Scientist: The target is desulfoferrodoxin from Clostridium.
Target sequence: MNNDLSIYVSKNSGTAVLLLQGNGTDLTCGSEPMAKIVANTTDAAQEKHVPHITKNGNNIDVSVGSVEHPMTPEHFIEWIILVSGDRLEMAKLTPDMKPRAQFHNVTSGTVYAYCNLHSLWKADI
Starting binder: GPDRDVTVEVRRAADGSPSPDPTNLRLTRREARVLPDGQVQWTFTFERVPDANADNIPIIVIRR

Computed backbone of the complex, before any changes:
């Protein structure tokens, strides 16, 4: 089981969906085909976007990134997601929060973060 | 609140249209966790199990 996370967006409406399983090549929003977002491909500061992961006993502490990302209404980390085998956990963030999350009882997997301006980023645990 | 923007849907693999069949994939837990610094983390837990109908694609709508 891979830990890939597939996110698809509608260019025209801004609708974004996350696939829990399967392939999204035929997904549409109305009649518009949706496009897959690819992690770690945006030309922006990696130190502020790539999740920084610290193991803490049986848990992980995540910050985005090793240098703290801005959290304003116009520019923020919208969510942090853990993918570990069959398990997906989403921490939903708002601009009044720090860009941090804790996930319990996990030793392997991939952590994703989404910036509203600079798209999707990931790091392995 | 923030949970209004998180919904689970099922789509057909053939064309991505809404499926009438319910998914076996679920939002299994919605919880608030208090982090060490006092910040509240709203966590939504999903299981990534295959749908019993191979024609289905279970999705989370994260932004409308």
Everything called better or worse here rests on how an interface scores in a predicted structure, not on a measurement. The first mutation is Ile60 to Ser in the binder. Ile60 lies on the fourth strand, pairs backbone to backbone with the target's Leu18, and rests its side chain on the target's Leu18 and Leu20. What does Ser do there?

Colleague: It is computed to be unfavorable, so the starting design remains the parent. The mutant's placement is too uncertain to read new contacts from. A likely reason is that Ser is small and polar, while the leucines it would face are greasy.

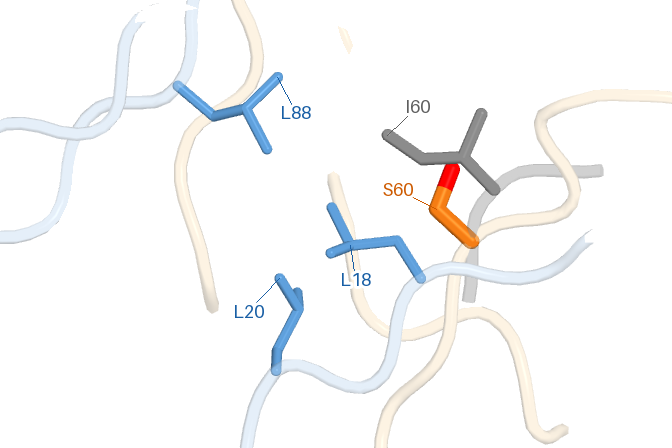
Close-up of Ile60 to Ser, with the old side chain in gray, the new one in orange, and the target's Leu18, Leu20 and Leu88 in blue. Dashes in these pictures mark polar contacts in a single prediction; some don't hold up in repeat predictions, and the text doesn't count them.

Scientist: Next, two mutations together on the third strand: Phe46 to Tyr and Arg48 to Tyr. Phe46 sits against the target's Leu20 and Leu88 and pairs through its backbone with Leu88. The side chain of Arg48 hydrogen-bonds to the backbone of the target's Asp4 and Gly85, and the residue also contacts Asp86 and Leu88.

Colleague: The double mutant is inferior by the score, and the parent stands. Its pose is not predicted with confidence, so there are no dependable new contacts to compare. The two changes are not separated either, which leaves the cause open.

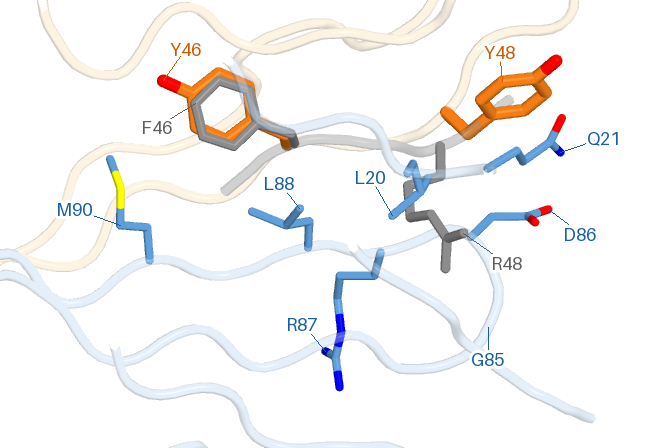
Close-up of Arg48 to Tyr and Phe46 to Tyr, with target residues including Leu20, Gly85, Asp86 and Leu88.

Scientist: Now Gly16 to Asn, in a binder loop. Gly16 only grazes the target's Leu27.

Colleague: This one is superior by the score and becomes the parent. The Asn16 side chain hydrogen-bonds to the backbone of the target's Asp26 and rests on Leu27. Elsewhere, binder Asp5 gains a salt bridge with the target's Lys92, while Phe46 loses Leu20 and Arg48 loses its bond to Asp4. The probable benefit is simple: Gly has no side chain to offer, and Asn brings a polar one.

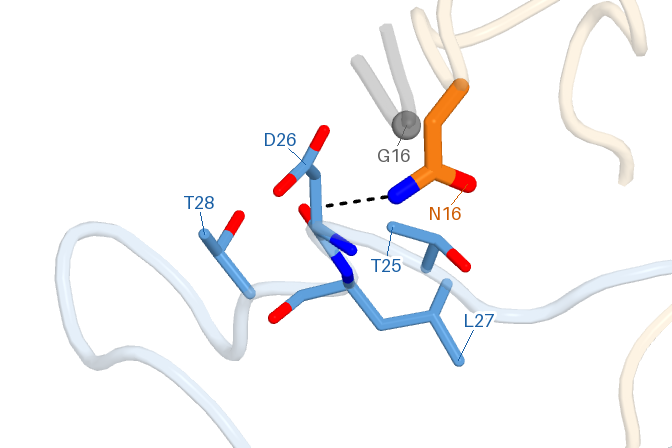
Close-up of Gly16 to Asn beside the target's Thr25, Asp26, Leu27 and Thr28.

Scientist: On that parent, Gln39 to Tyr. Gln39, on the third strand, touches the target's Met97 and Lys98, and its side chain hydrogen-bonds to the backbone of Lys98.

Colleague: It is computed to be strongly unfavorable, and Gln39 stays. The mutant's pose is not trustworthy enough to list contacts. Tyr lacks the amide group of Gln, so losing that hydrogen bond may be part of the cost.

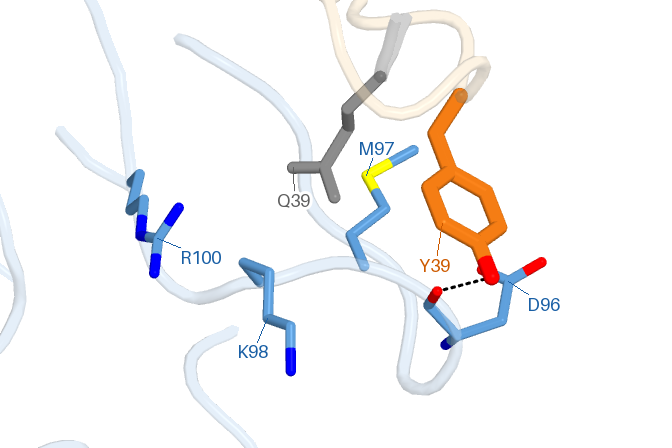
Close-up of Gln39 to Tyr near the target's Asp96, Met97, Lys98 and Arg100.

Scientist: Then a pair: Pro2 to Ala and Ile62 to Phe. Pro2 makes only slight contact with the target's Lys92. Ile62, on the fourth strand, pairs through its backbone with the target's Ala16 and lies against Leu18, Trp79 and Met90.

Colleague: The pair is far inferior by the score, so the parent is unchanged. Ala2 has no lasting contact. Phe62 keeps the backbone pairing and every old neighbor, and adds side-chain contact with the target's Ala16 and Ile81. The salt bridge from binder Asp5 to Lys92 disappears. More contact does not bring a better score here, and the contacts do not explain why.

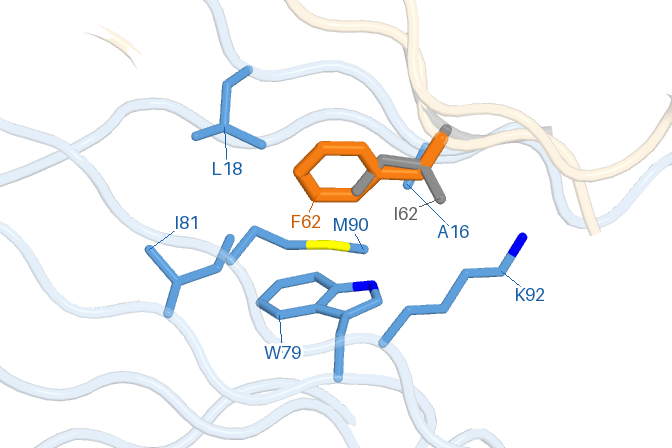
Close-up of Ile62 to Phe among the target's Ala16, Leu18, Trp79, Ile81, Met90 and Lys92.

Scientist: What about Asn16 to Trp with Thr43 to Trp? Asn16 holds the backbone of the target's Asp26 and touches Leu27, while Thr43, on the third strand, leans on the target's Glu89.

Colleague: Together they are computed to be strongly unfavorable, and neither is kept. No reliable contacts can be read for either Trp. Both replace a modest polar side chain with a very large aromatic one, which may simply be too bulky, but the pair cannot show which position suffers.

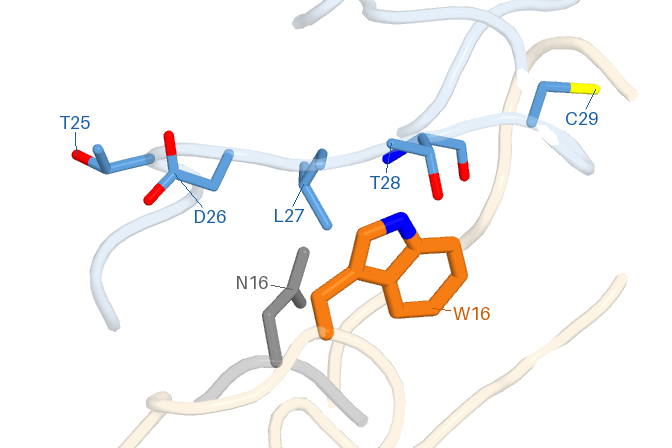
Close-up of Asn16 to Trp, the mutant laid onto the parent's pose, with the target's Asp26, Leu27 and Thr28 among the residues drawn.

Scientist: Another pair: Phe44 to Tyr and Val61 to Phe. Phe44 pairs with the target's Met90 through its backbone and covers its side chain. Val61, on the fourth strand, lightly touches the target's Thr15, Ala16 and Val17.

Colleague: By the score this mutant is far inferior, and the parent holds. Tyr44 keeps the contacts of Phe44, and Phe61 presses on Thr15 and Val17. Yet the whole binder shifts: Val6 leaves Met90, Asn16 leaves Leu27, and Asp5 loses Lys92, while Val10, Arg11 and Ala13 gain contacts around the target's Asp26 to Thr28. The extra size of Phe61 might contribute to the shift, though the pair does not isolate it.

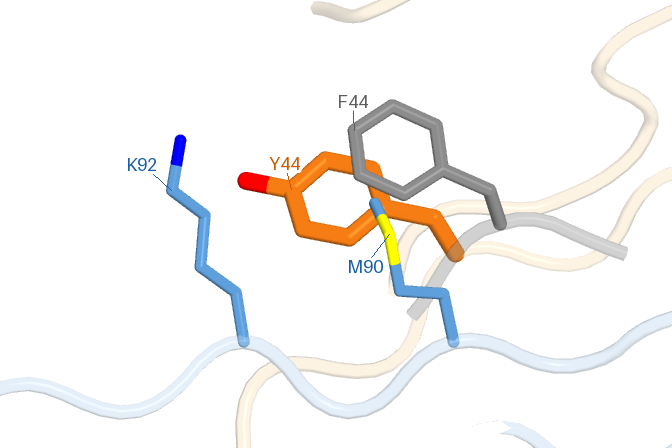
Close-up of Phe44 to Tyr beside the target's Met90 and Lys92.

Scientist: Asn16 to Thr with Thr45 to Arg comes next. Asn16 has the Asp26 and Leu27 contacts already described. Thr45, on the third strand, touches the target's Arg87 and Glu89.

Colleague: Computed to be strongly unfavorable, so both original residues stay. Again the pose is too uncertain for contacts. Arg45 would bring a positive charge near the target's Arg87, a plausible source of repulsion, but Thr16 could be costly too.

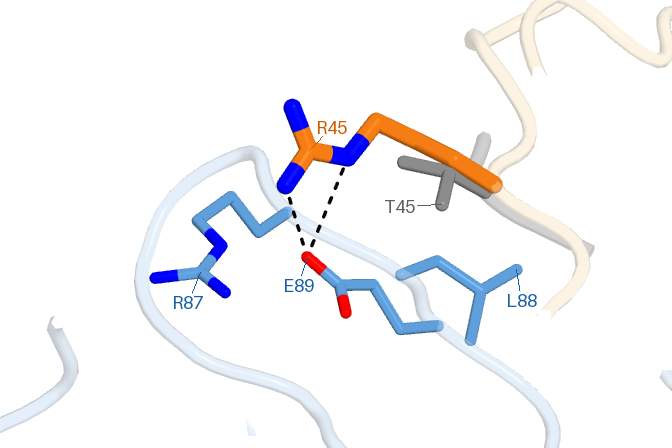
Close-up of Thr45 to Arg near the target's Arg87, Leu88 and Glu89.

Scientist: Val61 to Gln, this time alone. Val61 still has its light contacts with the target's Thr15, Ala16 and Val17.

Colleague: It is inferior by the score, and Val61 remains in the parent. Gln61 rests on Thr15 only. Exchanging a nonpolar side chain for a polar one next to Val17 probably suits this spot poorly.

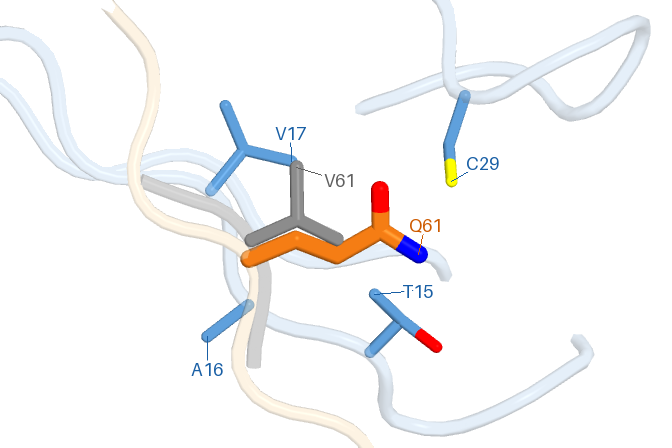
Close-up of Val61 to Gln with the target's Thr15, Ala16, Val17 and Cys29.

Scientist: Consider Phe46 to Asp with Pro50 to Phe. In this parent Phe46 pairs with the target's Leu88 through its backbone and touches its side chain. Pro50, in a loop, has no steady contact.

Colleague: The score is essentially level, so the parent is retained. Asp46 pairs through its backbone with the target's Asp86 instead, and Phe50 reaches Gln21. Gln39 picks up Ala91, Leu93 and the backbone of Arg100, but Arg33 loses its salt bridge with Glu89 and its contacts at Gln102 and His104. Gains and losses may offset each other; the mutant cannot say what each mutation contributes.

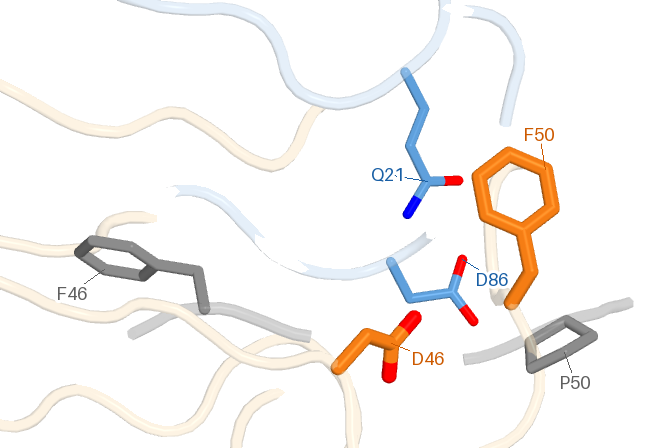
Close-up of Phe46 to Asp and Pro50 to Phe, the old binder laid onto the new pose, with the target's Gln21 and Asp86.

Scientist: Asp37 to Trp, in the loop before the third strand. Asp37 forms a salt bridge with the target's Arg100.

Colleague: It is far inferior by the score, and Asp37 stays. Trp37 does touch the target's Lys98 and Arg100, but the salt bridge is gone, and Phe44, Thr45 and Ile59 each lose a contact. An acid probably suits these two basic residues better than an uncharged aromatic.

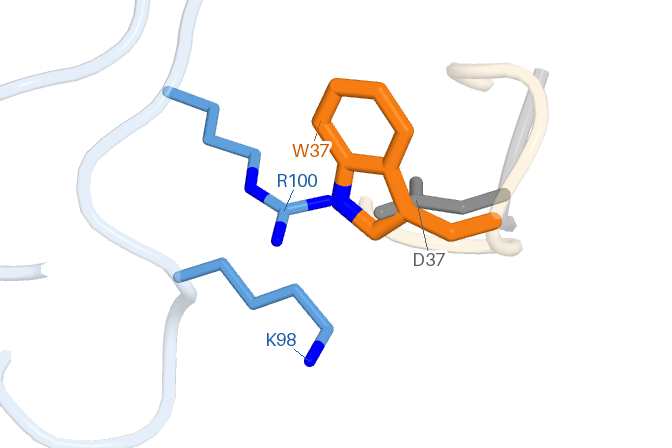
Close-up of Asp37 to Trp beside the target's Lys98 and Arg100.

Scientist: Now Trp42 to Tyr and Pro58 to Leu. Trp42, on the third strand, pairs with the target's Lys92 through its backbone alone. Pro58, on the fourth, just brushes the target's Leu18.

Colleague: The pair is computed to be favorable, and both mutations enter the parent. Tyr42 keeps the backbone pairing and adds contact with the target's Met97. Leu58 pairs through its backbone with Leu20 and Gln21 and covers both with its side chain; Ile60 also regains Leu20. Pro has no backbone N-H to give, so Leu may let this strand pair more fully, but the credit belongs to the pair.

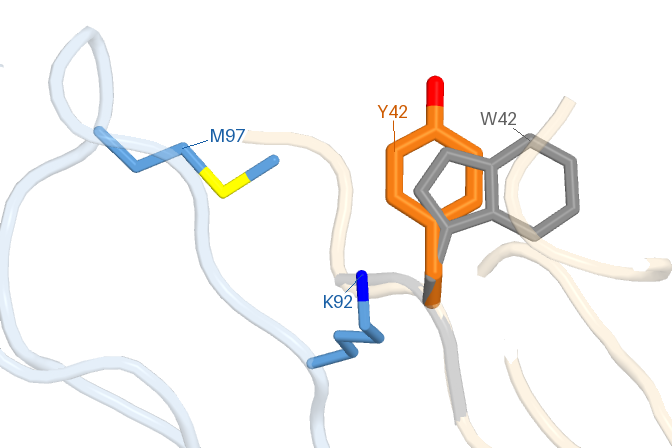
Close-up of Trp42 to Tyr near the target's Lys92 and Met97.

Scientist: On the new parent, Asn56 to Ser. Asn56 begins the fourth strand and makes slight contact with the target's Gln21 and Gly22.

Colleague: It is inferior by the score, and Asn56 is kept. Ser56 actually gains a hydrogen bond from its backbone to Gln21, so the contacts leave the result unexplained.

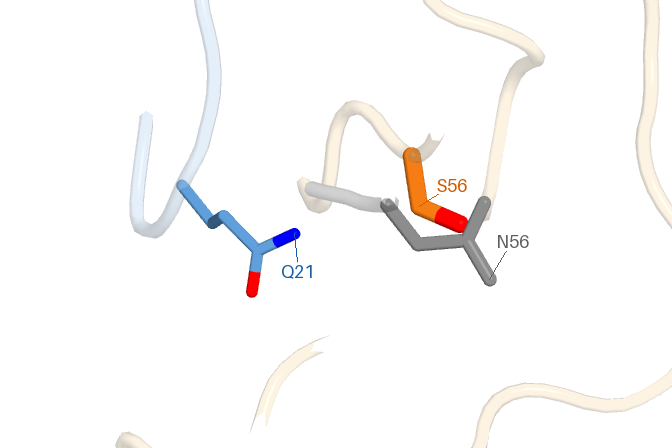
Close-up of Asn56 to Ser beside the target's Gln21.

Scientist: Ala52 to Pro and Arg64 to Tyr, as a pair. Ala52 is in a loop without steady contact. Arg64, at the end of the chain, touches the target's Gly14 and forms a salt bridge with Glu78.

Colleague: Computed to be strongly unfavorable; the parent is not replaced. Pro52 makes no steady contact, and neither does Tyr64. Losing the charge pair with Glu78 is a likely part of the cost, although Pro52 might also matter.

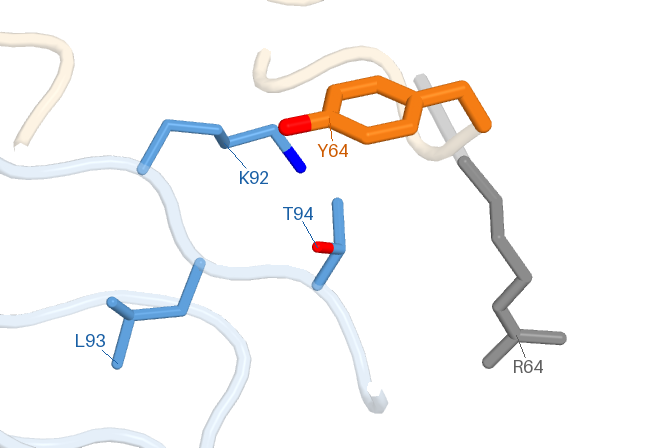
Close-up of Arg64 to Tyr, the old binder laid onto the new pose, with the target's Lys92, Leu93 and Thr94.

Scientist: Asn56 to Glu together with Ile62 to Met. Asn56 has its slight contacts with Gln21 and Gly22; Ile62 has its pairing with the target's Ala16 and its place against Leu18, Trp79 and Met90.

Colleague: This double mutant is far inferior by the score, and neither mutation is carried on. Glu56 hydrogen-bonds to Gln21 through its backbone. Met62 keeps the pairing and the old neighbors, and touches Ala16 as well. Nothing in these contacts accounts for so large a drop.

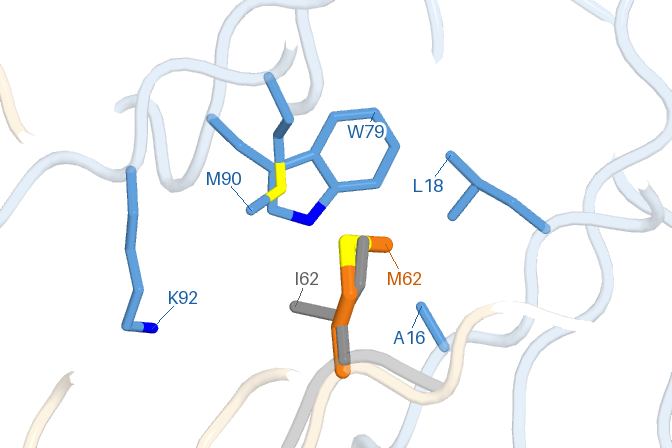
Close-up of Ile62 to Met among the target's Ala16, Leu18, Trp79, Met90 and Lys92.

Scientist: Thr45 to Asp, alone. In the current parent Thr45 has only faint contact with the target's Leu88 and Glu89.

Colleague: It is computed to be strongly favorable, and Asp45 joins the parent. Asp45 lies against the target's Arg87, and Asn16 now hydrogen-bonds to Thr28. There are losses too: the salt bridges from Asp5 to Lys92 and from Arg33 to Glu89. A negative charge near Arg87 is the likeliest help, though contacts alone hardly explain the size of the gain.

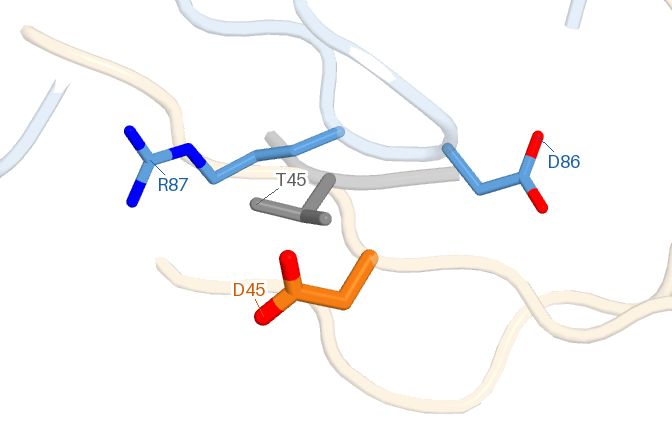
Close-up of Thr45 to Asp, the old binder laid onto the new pose, with the target's Asp86 and Arg87.

Scientist: Phe46 to Asn with Arg64 to Tyr. Phe46 now touches the target's Met1, Leu20 and Asp86 and pairs with Asp86 through its backbone. Arg64 keeps Gly14 and its salt bridge with Glu78.

Colleague: The mutant is far inferior by the score, leaving the parent as it was. Asn46 has little more than a faint touch on Asp86, Tyr64 moves onto the target's Phe76, and Leu25 loses Met1 and Leu20. The lost salt bridge at Glu78 probably hurts, but the share due to Asn46 is unknown.

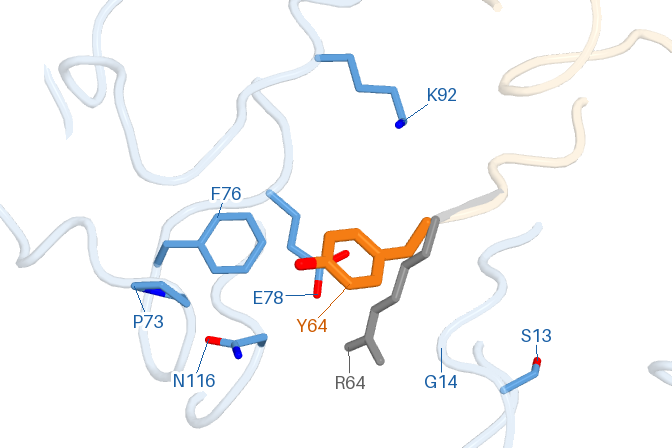
Close-up of Arg64 to Tyr, with the target's Gly14, Phe76 and Glu78 among the residues drawn.

Scientist: Leu58 to Tyr. Leu58 pairs through its backbone with the target's Leu20 and Gln21, and its side chain covers Leu20.

Colleague: It is computed to be unfavorable, so Leu58 stays. Tyr58 keeps the backbone pairing, but its side chain sits on Gln21 rather than Leu20. Asn16 and Ile57 gain contacts with Thr28 and Leu27, while Thr23, Leu25 and Phe46 each lose one. Nonpolar Leu is probably the better match for Leu20.

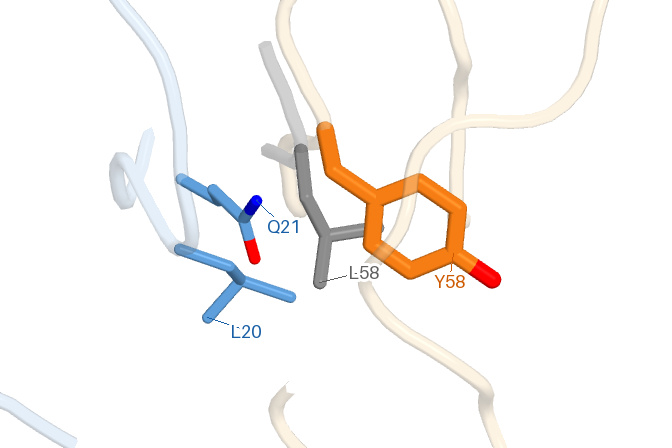
Close-up of Leu58 to Tyr beside the target's Leu20 and Gln21.

Scientist: And Arg48 to Met? Arg48 contacts the target's Asp86 and forms a salt bridge with it.

Colleague: The score barely moves, and the parent keeps Arg48. Met48 has no steady contact with the target. The salt bridge vanishes without a clear penalty, which the contacts do not explain.

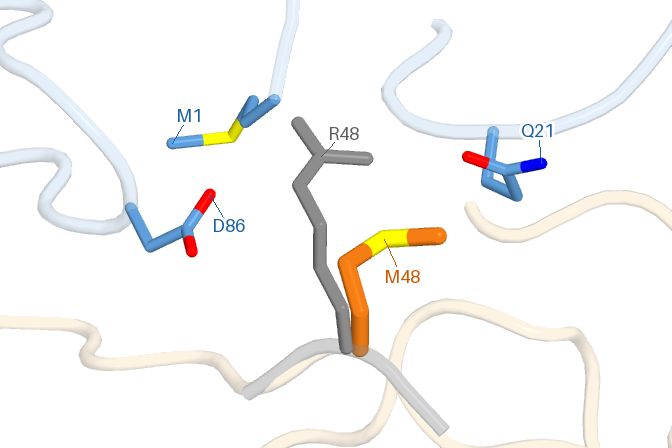
Close-up of Arg48 to Met near the target's Met1, Gln21 and Asp86.

Scientist: Which design is best overall, then?

Colleague: The parent carrying Asn16, Tyr42, Asp45 and Leu58. It is far superior to the starting design by the score, and its interface is predicted with confidence.
Best design: GPDRDVTVEVRRAADNSPSPDPTNLRLTRREARVLPDGQVQYTFDFERVPDANADNILIIVIRR

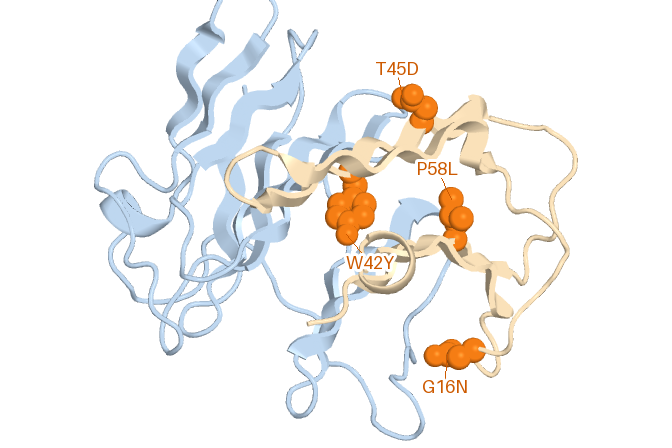
The whole final complex, target in pale blue and binder in pale orange, with the side chains that differ from the start shown as orange spheres.

Scientist: What does this target want from a binder?

Colleague: The predictions favor a nonpolar fourth strand. Leu58, Ile60 and Ile62 cover the target's Leu18, Leu20, Trp79 and Met90, with Val61 beside Val17. Ser at 60, Gln at 61 and Tyr at 58 each score worse alone. Phe and Met at 62 fail only in pairs, so the case for Ile there is suggestive.

Scientist: And the charged and polar positions?

Colleague: They favor matching charge. Asp45 near the target's Arg87 is the clearest single gain, whereas Arg there fails alongside another mutation. Asp37 is preferred to Trp near Arg100, though their salt bridge is not among the final contacts. Arg64 opposite Glu78 looks worth keeping, since both mutants with Tyr64 score far worse, each with a second mutation. Gln39 suits a polar role, its side chain bonding to the backbone of Arg100 in the final model. In the loop, Asn16 reaches Leu27 and Thr28 and improves on Gly.

Scientist: What should be avoided, and what stays uncertain?

Colleague: Avoid polar side chains against the leucines, and be wary of large aromatics at 37 and 39. Trp at 16 and 43 and Phe at 61 are also doubtful, but were judged only in pairs. Asn56 is best left alone, for reasons the contacts do not reveal. Arg48 seems replaceable by Met. Position 46 is unsettled: Asp, paired with Phe50, is neutral, while Tyr and Asn appear only in losing pairs. Contact counting is a poor guide by itself, because some mutants keep or gain contacts and still score worse.